# Mutating a minibinder against a LURP-one-related/scramblase family protein

The target was a LURP-one-related/scramblase family protein from Actinocorallia, or possibly one domain of it.

Target sequence: MRYRVQDKAFSMGDDSWIEDEQGRKAFLLDGKLLRVSQTYELKDGTGEVLLVIRKKVVALRETMVVERDGGAVAKVHEKVKIVRERFCVDLKGGEEWTATGDFLGKEYEVDRDSDGVRVALVSRKWLRLRDVYTVNVSEGFDVPLVLAVAVAVDALARAGRDR

Starting binder: GPSTPEDRAEADRLQAAVIARLAALAPHPTDEVDEILDEFLNFDEFYAGDVSAAERIAQYREFLERLERQ

Computed backbone of the complex, before any changes:
């Protein structure tokens, strides 16, 4: 299923809607806590918090932690080994995903490490009043979680550009 | 059994020691140091809140032992 996400998510205190394929407001990305605690909240259409996405830094490594019901369910960090940037996604329980591609250009894929199954495909559309990108979530994956991972990757990629 | 204040304080001290040693190695990490950091963060984020302070102590000591071989 495809979701449209606004590329200007770094705006302090701004809310942005994530729309489904029919243009309906499926999720709210709430950045009101961003400058206070480096935190996003992903909410449903009624305003209920589904996931919290917060930044953590340990030993120079920036990590985004995704929390559900007060407990961590995933974390995302950059793996800079060679020429190409990658983001590793670690899920509670041991499953791992890898994001590869052009993160600032919003042209990348997320694949499950164990079997190579496509988790998500991220692609940009340029010809709009606002910069947006599409997150295409593969069937059988947790949509809010995959969207939170995309937000986390964007936040880390932007932090790397500003350094 | 429930964690004592003394065990929680020791676990917190050892956690800080792991972080400090990782920070000292971070400018030039080997592949093994990166792996230890990954495993430490997985434990600390996903499991440390679910186990006793005594188990935290044991895990942080093991991480420190591996880091001392670096």
């Amino acid at each position: 299923m495809r979701y449209r996400v606004q590329d200007k998510a770094f705006s302090m205190g701004d809310d942005s809607w994530i729309e489904d394929e029919q243009g309906r407001k499926a999720f709210l990305l709430d950045g009101k806590l961003l400058r206070v605690s480096q935190t996003y909240e992903l909410k449903d259409g009624t305003g209920e918090v589904l996931l919290v996405i917060r930044k953590k830094v340990v030993a120079l490594r920036e990590t985004m932690v995704v929390e559900r019901d007060g407990g961590a369910v995933a974390k995302v960090h950059e793996k800079v080994k060679i020429v190409r940037e990658r983001f590793c996604v670690d899920l509670k329980g041991g499953e791992e995903w890898t994001a590869t591609g052009d993160f600032l250009g919003k042209e990348y894929e997320v694949d499950r490490d164990s079997d190579g199954v496509r988790v998500a495909l991220v692609s940009r559309k340029w010809l709009r009043l606002r910069d947006v990108y599409t997150v295409n979530v593969s069937e059988g994956f947790d949509v809010p979680l995959v969207l939170a991972v995309a937000v986390a990757v964007d936040a880390l990629a932007r932090a790397g550009r500003d350094r | 059994g429930p964690s004592t204040p003394e065990d929680r304080a020791e676990a917190d001290r050892l956690q800080a020691a792991v972080i400090a040693r990782l920070a000292a190695l971070a400018p030039h990490p080997t592949d093994e140091v990166d792996e230890i950091l990954d495993e430490f963060l997985n434990f600390d984020e996903f499991y440390a809140g679910d186990v006793s302070a005594a188990e935290r102590i044991a895990q942080y000591r093991e991480f420190l032992e591996r880091l001392e071989r670096q």

All structures, and all verdicts on whether binding rose, fell or held, were computed rather than measured.

1. The first round applied E45→Q + F46→Y to the starting design, the initial template, and predicted binding worsened sharply. On the binder's second helix, E45 had formed salt bridges with target R54 and K56, while F46 had nestled against target residues A72 to K75 and D90 to K92. The mutant could not be placed reliably on the target. Losing the charge, adding a hydroxyl to a closely surrounded ring, or both may have been responsible.

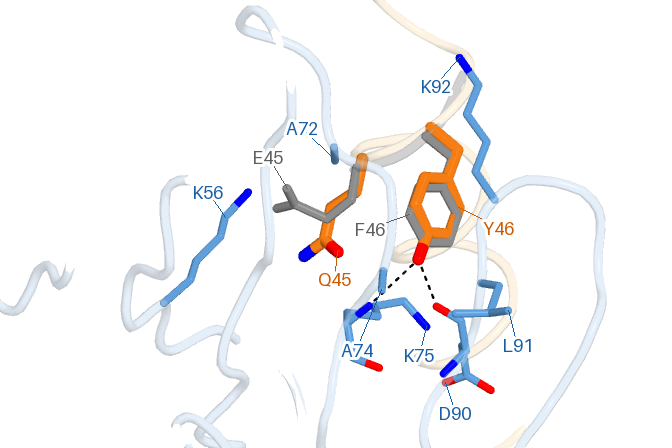
E45→Q + F46→Y, with old side chains in gray, new ones in orange, and target residues including K56, K75 and D90 in blue. Throughout, dashed lines are the polar contacts of just the one model drawn; the description keeps to bonds found in a majority of the models.

2. The mutant L37→W + D38→Y + L41→I was classed as lowering predicted affinity. W37 kept the leucine's contact with target R61, reached target H77 and hydrogen-bonded to the backbone of target V58. I41 lay against target V58 and K75, as L41 had. Y38, however, traded a salt bridge with target R61 for packing on H77, and binder A26 and Y47 each lost a contact. These losses may have outweighed the gains, and the template was kept.

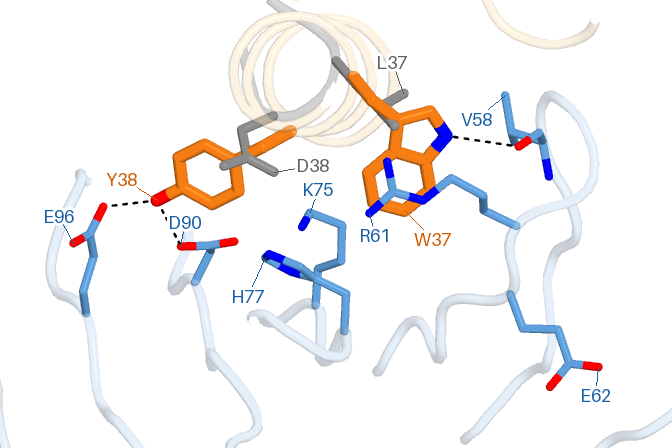
L37→W + D38→Y beside target V58, R61, K75 and H77.

3. Bearing A26→M + L41→I, the binder was predicted to bind about as strongly as before. On the first helix, M26 touched target A59 but no longer L60, while I41 added target K56 to its neighbors. Binder D38 switched its salt bridge from target R61 to K75. These hydrophobic exchanges seemed to rearrange the interface without net benefit, and neither was carried forward.

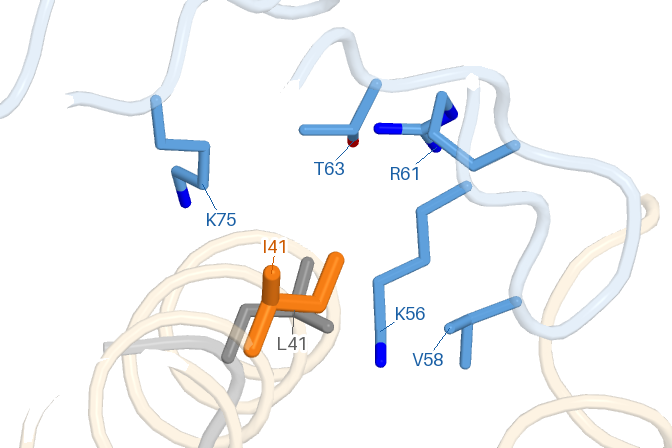
L41→I among target K56, V58, R61, T63 and K75.

4. With D38→N + F46→E in place, the binder was expected to bind far worse. No dependable complex emerged, so only the old contacts offered clues. N38 removed a charge that had paired with target R61. E46 put a carboxylate where a phenyl ring had met target A72, V73, A74 and L91, and close to the acidic target D90, plausibly a poor setting for it.

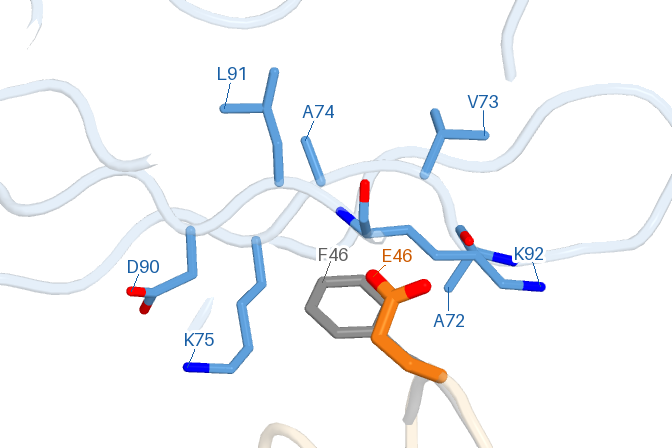
F46→E, overlaid on the template's pose, with target A72 to K75 and D90 to K92.

5. D38→N + F46→Y was likely a large setback for modelled binding. Again the binder had no convincing position on the target. Tyrosine preserved the aromatic ring at binder position 46, so a ring alone was not enough in this pair. Its hydroxyl may have fitted poorly, but losing the salt bridge from binder D38 to target R61 could also have mattered.

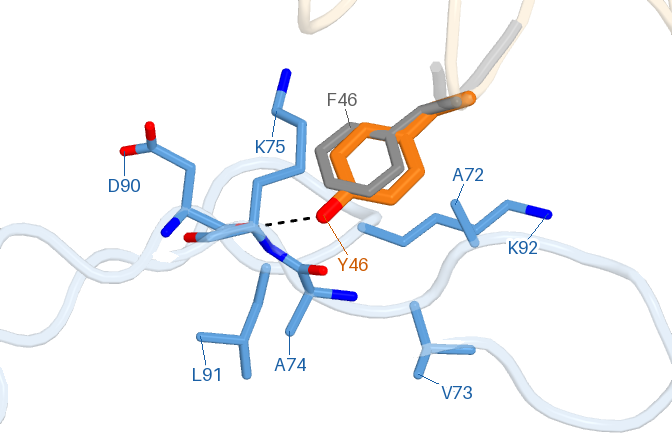
F46→Y beside target A72 to K75 and D90 to K92.

6. This round concerned L22→W + L37→Q, and computed binding fell steeply. Binder L22 had only grazed target A59, while L37 had rested against target R61. A bulky tryptophan might have disturbed the packing between the binder's helices, and glutamine offered less nonpolar surface than leucine. Without a trustworthy model of the complex, both ideas remained conjecture.

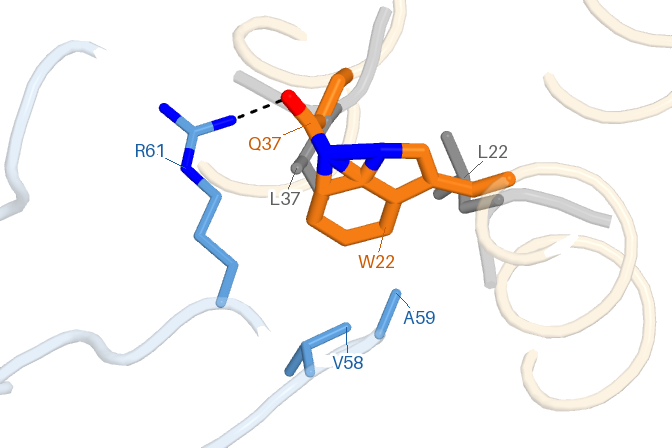
L22→W + L37→Q near target V58, A59 and R61.

7. For D38→E + E45→K, the computed classification was strongly affinity-reducing. The bound arrangement was left uncertain. Position 38 kept its charge on a longer arm, but position 45 became positive where it had paired with target R54 and K56. Repulsion from those basic residues was a natural explanation, although the charge reversal was not tested alone.

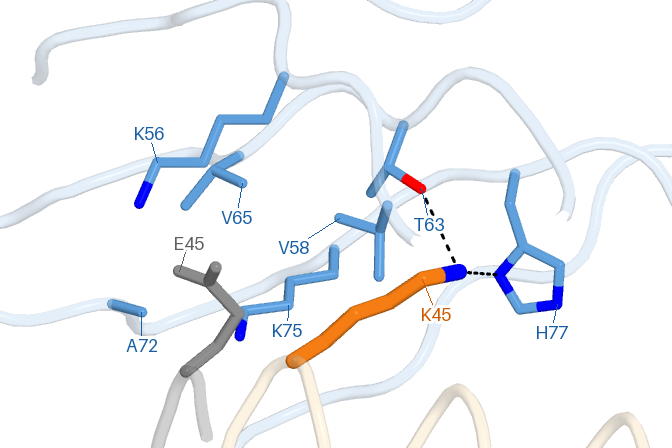
E45→K with target K56, V58, V65 and K75.

8. Carrying P2→D + A11→R + E45→Y, the binder was predicted to hold the target more strongly. Binder positions 2 and 11 made no lasting target contact before or after. Y45 gave up the salt bridges to target R54 and K56, kept packing on K56 and V65, and added K75. An aromatic ring can lie against valine and the hydrocarbon stems of lysines, which may have suited this patch better than charge pairing did. Indirect help from D2 or R11 could not be excluded, and all three mutations entered the template.

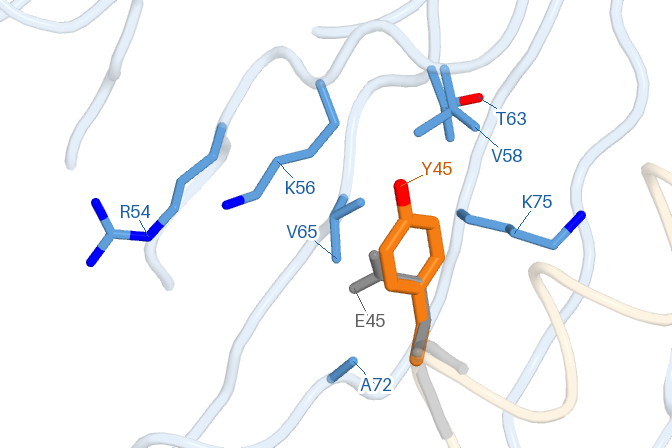
E45→Y with target R54, K56, V65 and K75.

9. Once I19→E + L22→N + D34→N were introduced, predicted binding was much weaker. No reliable binding mode was found. Binder I19 had packed against target V58, L22 had brushed target A59, and D34 had formed a salt bridge with target R61. The set made two hydrophobic positions on the first helix polar and neutralized an acid on the second, so it may have weakened packing and charge pairing together.

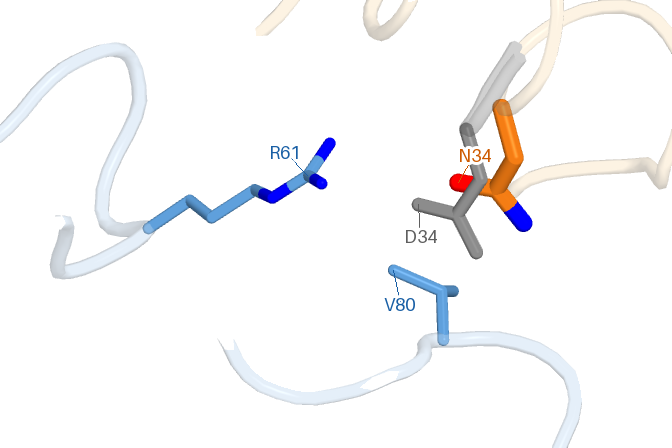
D34→N beside target R61 and V80.

10. D38→E + F46→A was, by prediction, a severe setback. Alanine cut binder position 46 back to a methyl group, probably too small to span the target's A72 to K75 and D90 to K92 segments as the ring had. E38 might also have altered the pairing with target R61. The modelled complex was too uncertain to show either effect.

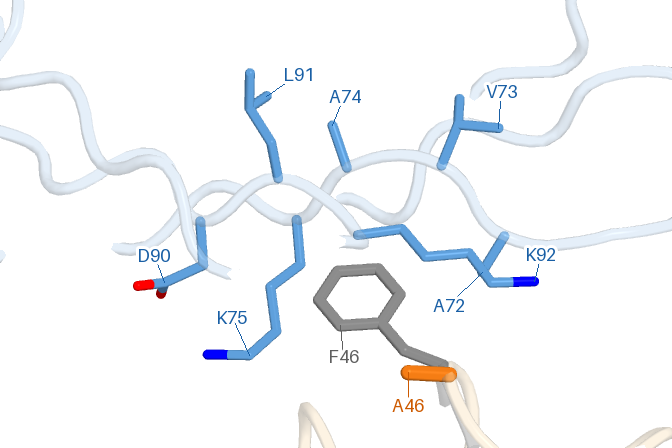
F46→A, overlaid on the template's pose, with target A72 to K75 and D90 to K92.

11. Next came A23→V + D34→T + D38→N, with which modelled binding worsened greatly. V23 touched target A59 as alanine had, but both salt bridges to target R61 disappeared. T34 only skimmed target R61, V80 and K81, while N38 hydrogen-bonded to target R61, K75 and H77. Binder I19 also lost contact with target V58. The new hydrogen bonds apparently did not make up for the lost charge pairs and packing.

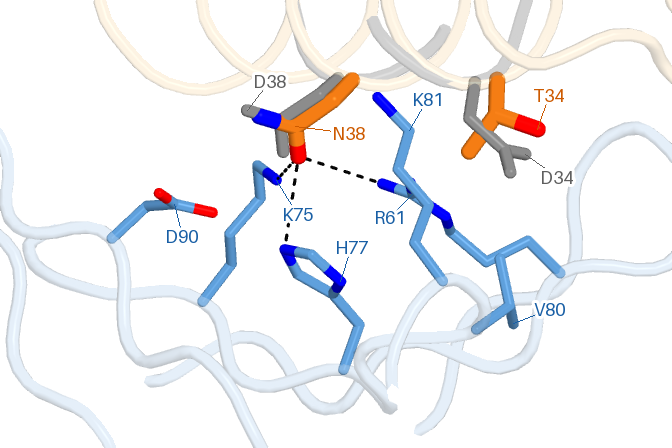
D34→T + D38→N with target R61, K75, H77, V80 and K81.

12. The mutant L37→Y + D38→Q was classed as enhancing predicted affinity. Where leucine had simply leaned on target R61, Y37 packed against target V58 and R61 and hydrogen-bonded to the backbone of both. Q38 exchanged the salt bridge with target R61 for hydrogen bonds to K75 and H77, plus packing on H77. Unlike in round 11, binder D34 remained to pair with target R61, which may have made that exchange affordable. Binder I19 and D34 gained packing, while A26 and D50 lost contacts. Both mutations joined the template, their separate shares unknown.

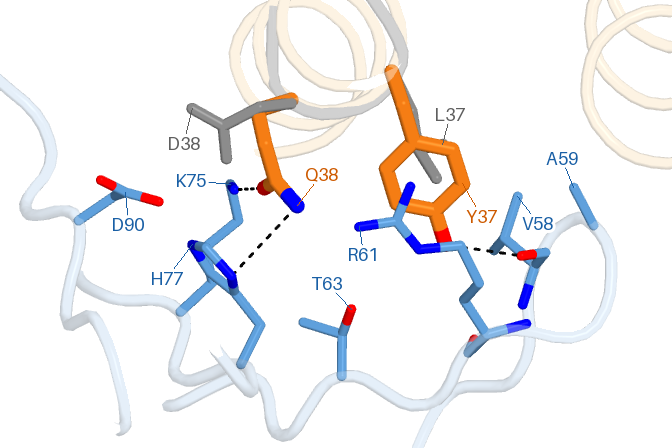
L37→Y + D38→Q with target V58, R61, K75 and H77.

13. Bearing P29→K + Q38→Y + Y45→E, the binder was computed to bind far less strongly. K29, in a binder loop, brought a positive charge close to target R61. Y38 kept a hydrogen bond to target H77 but lost the one to K75, and E45 regained a salt bridge with target K56 while leaving V65. Binder Y37 also lost its bond to the backbone of target R61. Each mutation thus had a plausible cost.

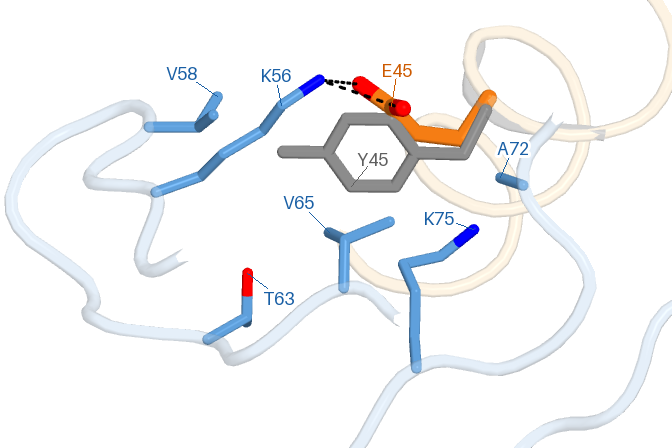
Y45→E with target K56, V58, V65 and K75.

14. With A23→R + L41→D + F46→I in place, the binder was expected to bind much worse. It found no well-defined position on the target. Charges had replaced two nonpolar side chains, A23 against target A59 and L41 against target V58 and K75, and burying them would probably be costly. Isoleucine kept position 46 hydrophobic but lacked the flat face of phenylalanine.

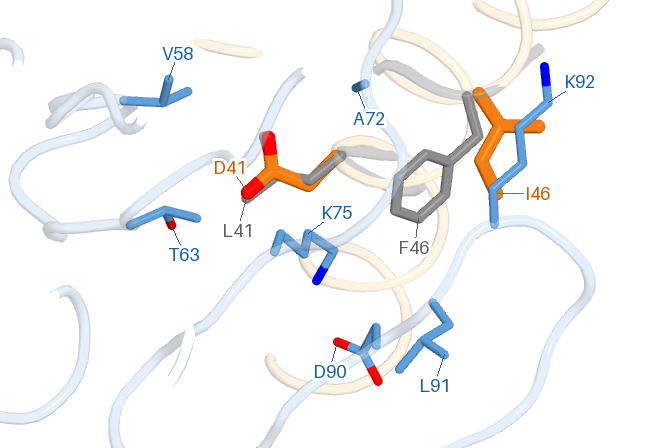
L41→D + F46→I, overlaid on the template's pose, with target V58, A72, K75 and L91.

15. L41→Q + F46→E was likely a major loss in predicted affinity. The two original hydrophobic side chains had both packed against target K75, with L41 also covering target V58. Glutamate might in principle have paired with target K75 or K92, yet no credible complex resulted. This suggested that the site favored nonpolar packing despite its lysines.

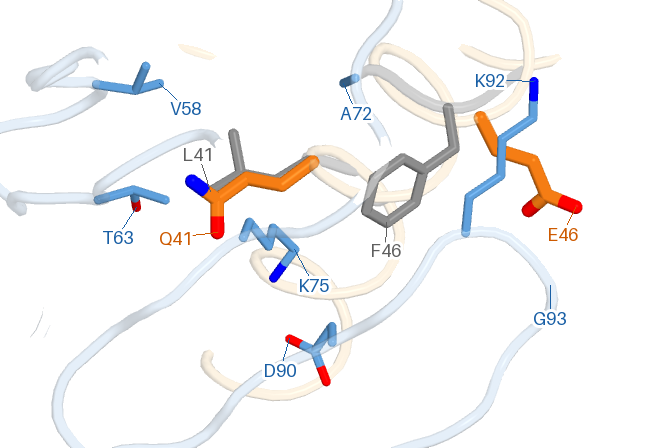
L41→Q + F46→E, overlaid on the template's pose, with target V58, K75, D90 and K92.

16. In the case of I19→L + A23→Y + Q38→Y, computed binding deteriorated markedly. Binder I19 had lain against target V58 and A59, and A23 against A59, where a tyrosine may have been too large. Y38 removed the amide that had bonded to both target K75 and H77. The mutant's placement was unresolved, so its contacts could not settle the cause.

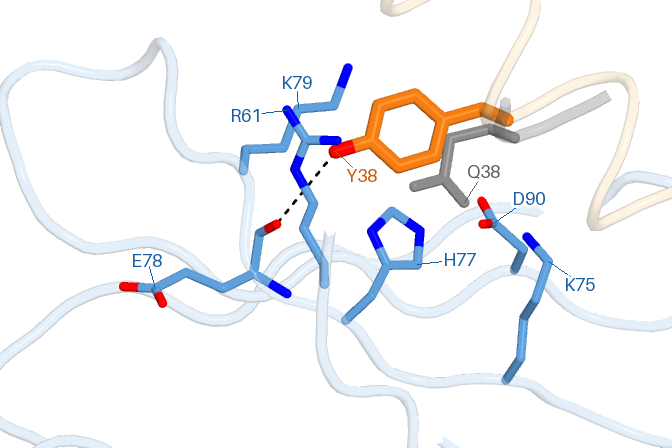
Q38→Y beside target R61, K75 and H77.

17. For A23→M + Q38→E + F46→H, the prediction was a large reduction in affinity. M23 added bulk beside target A59, and E38 turned the neutral partner of target K75 and H77 into an acid. Histidine offered a smaller, more polar ring than F46 and may have filled its site poorly. No bound structure was reliable enough to distinguish these effects, and the template stood.

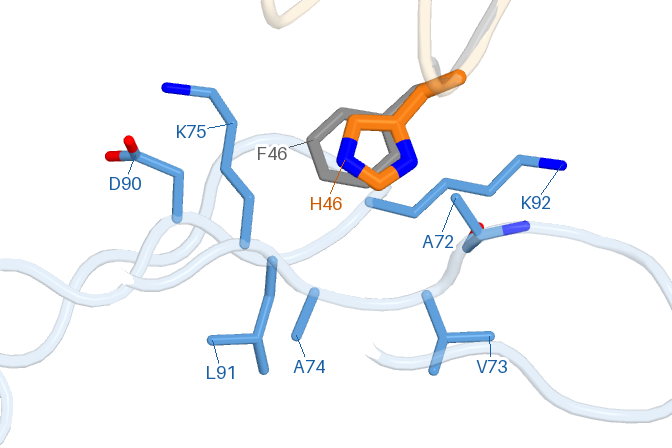
F46→H, overlaid on the template's pose, with target A72 to K75 and D90 to K92.

The best design overall was the template from round 12, carrying P2→D + A11→R + L37→Y + D38→Q + E45→Y. It was predicted to bind far better than the starting design, and its interface was modelled with confidence.

Final binder: GDSTPEDRAERDRLQAAVIARLAALAPHPTDEVDEIYQEFLNFDYFYAGDVSAAERIAQYREFLERLERQ

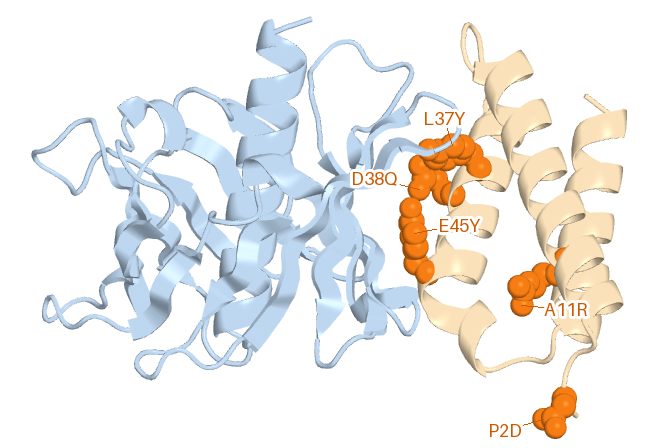
The final complex, with the target in pale blue, the binder in pale orange and the side chains that differ from the start as orange spheres.

The predictions favored a hydrophobic and aromatic center on the binder's second helix: L41 against target V58 and K75, Y45 against target K56, V65 and K75, and F46 across the target segments A72 to K75 and D90 to K92. Isoleucine appeared tolerable at position 41. Every design that replaced F46 fared far worse, although each also carried another mutation.

Around that center, the predictions favored tyrosine at binder position 37, reaching the backbone of target V58 and R61, together with glutamine at 38, bonding to target K75 and H77. Binder D31 and D34 supplied acids for target K81 and R61, respectively, while binder N42 bonded to target K75 and Y47 to the backbone of target G93. On the first helix, nonpolar I19 and small A23 covered the target's V58 and A59 patch.

The changes to avoid, as inferred from combined mutations, were replacing F46, putting polar or charged residues at binder positions 19 and 41, adding bulk at 23, placing tyrosine at 38, removing the acid at 34, and bringing lysine near target K56 or R61. Although this target surface was rich in basic residues, the best predicted binder had traded two of its interface acids for aromatic packing and neutral hydrogen bonds.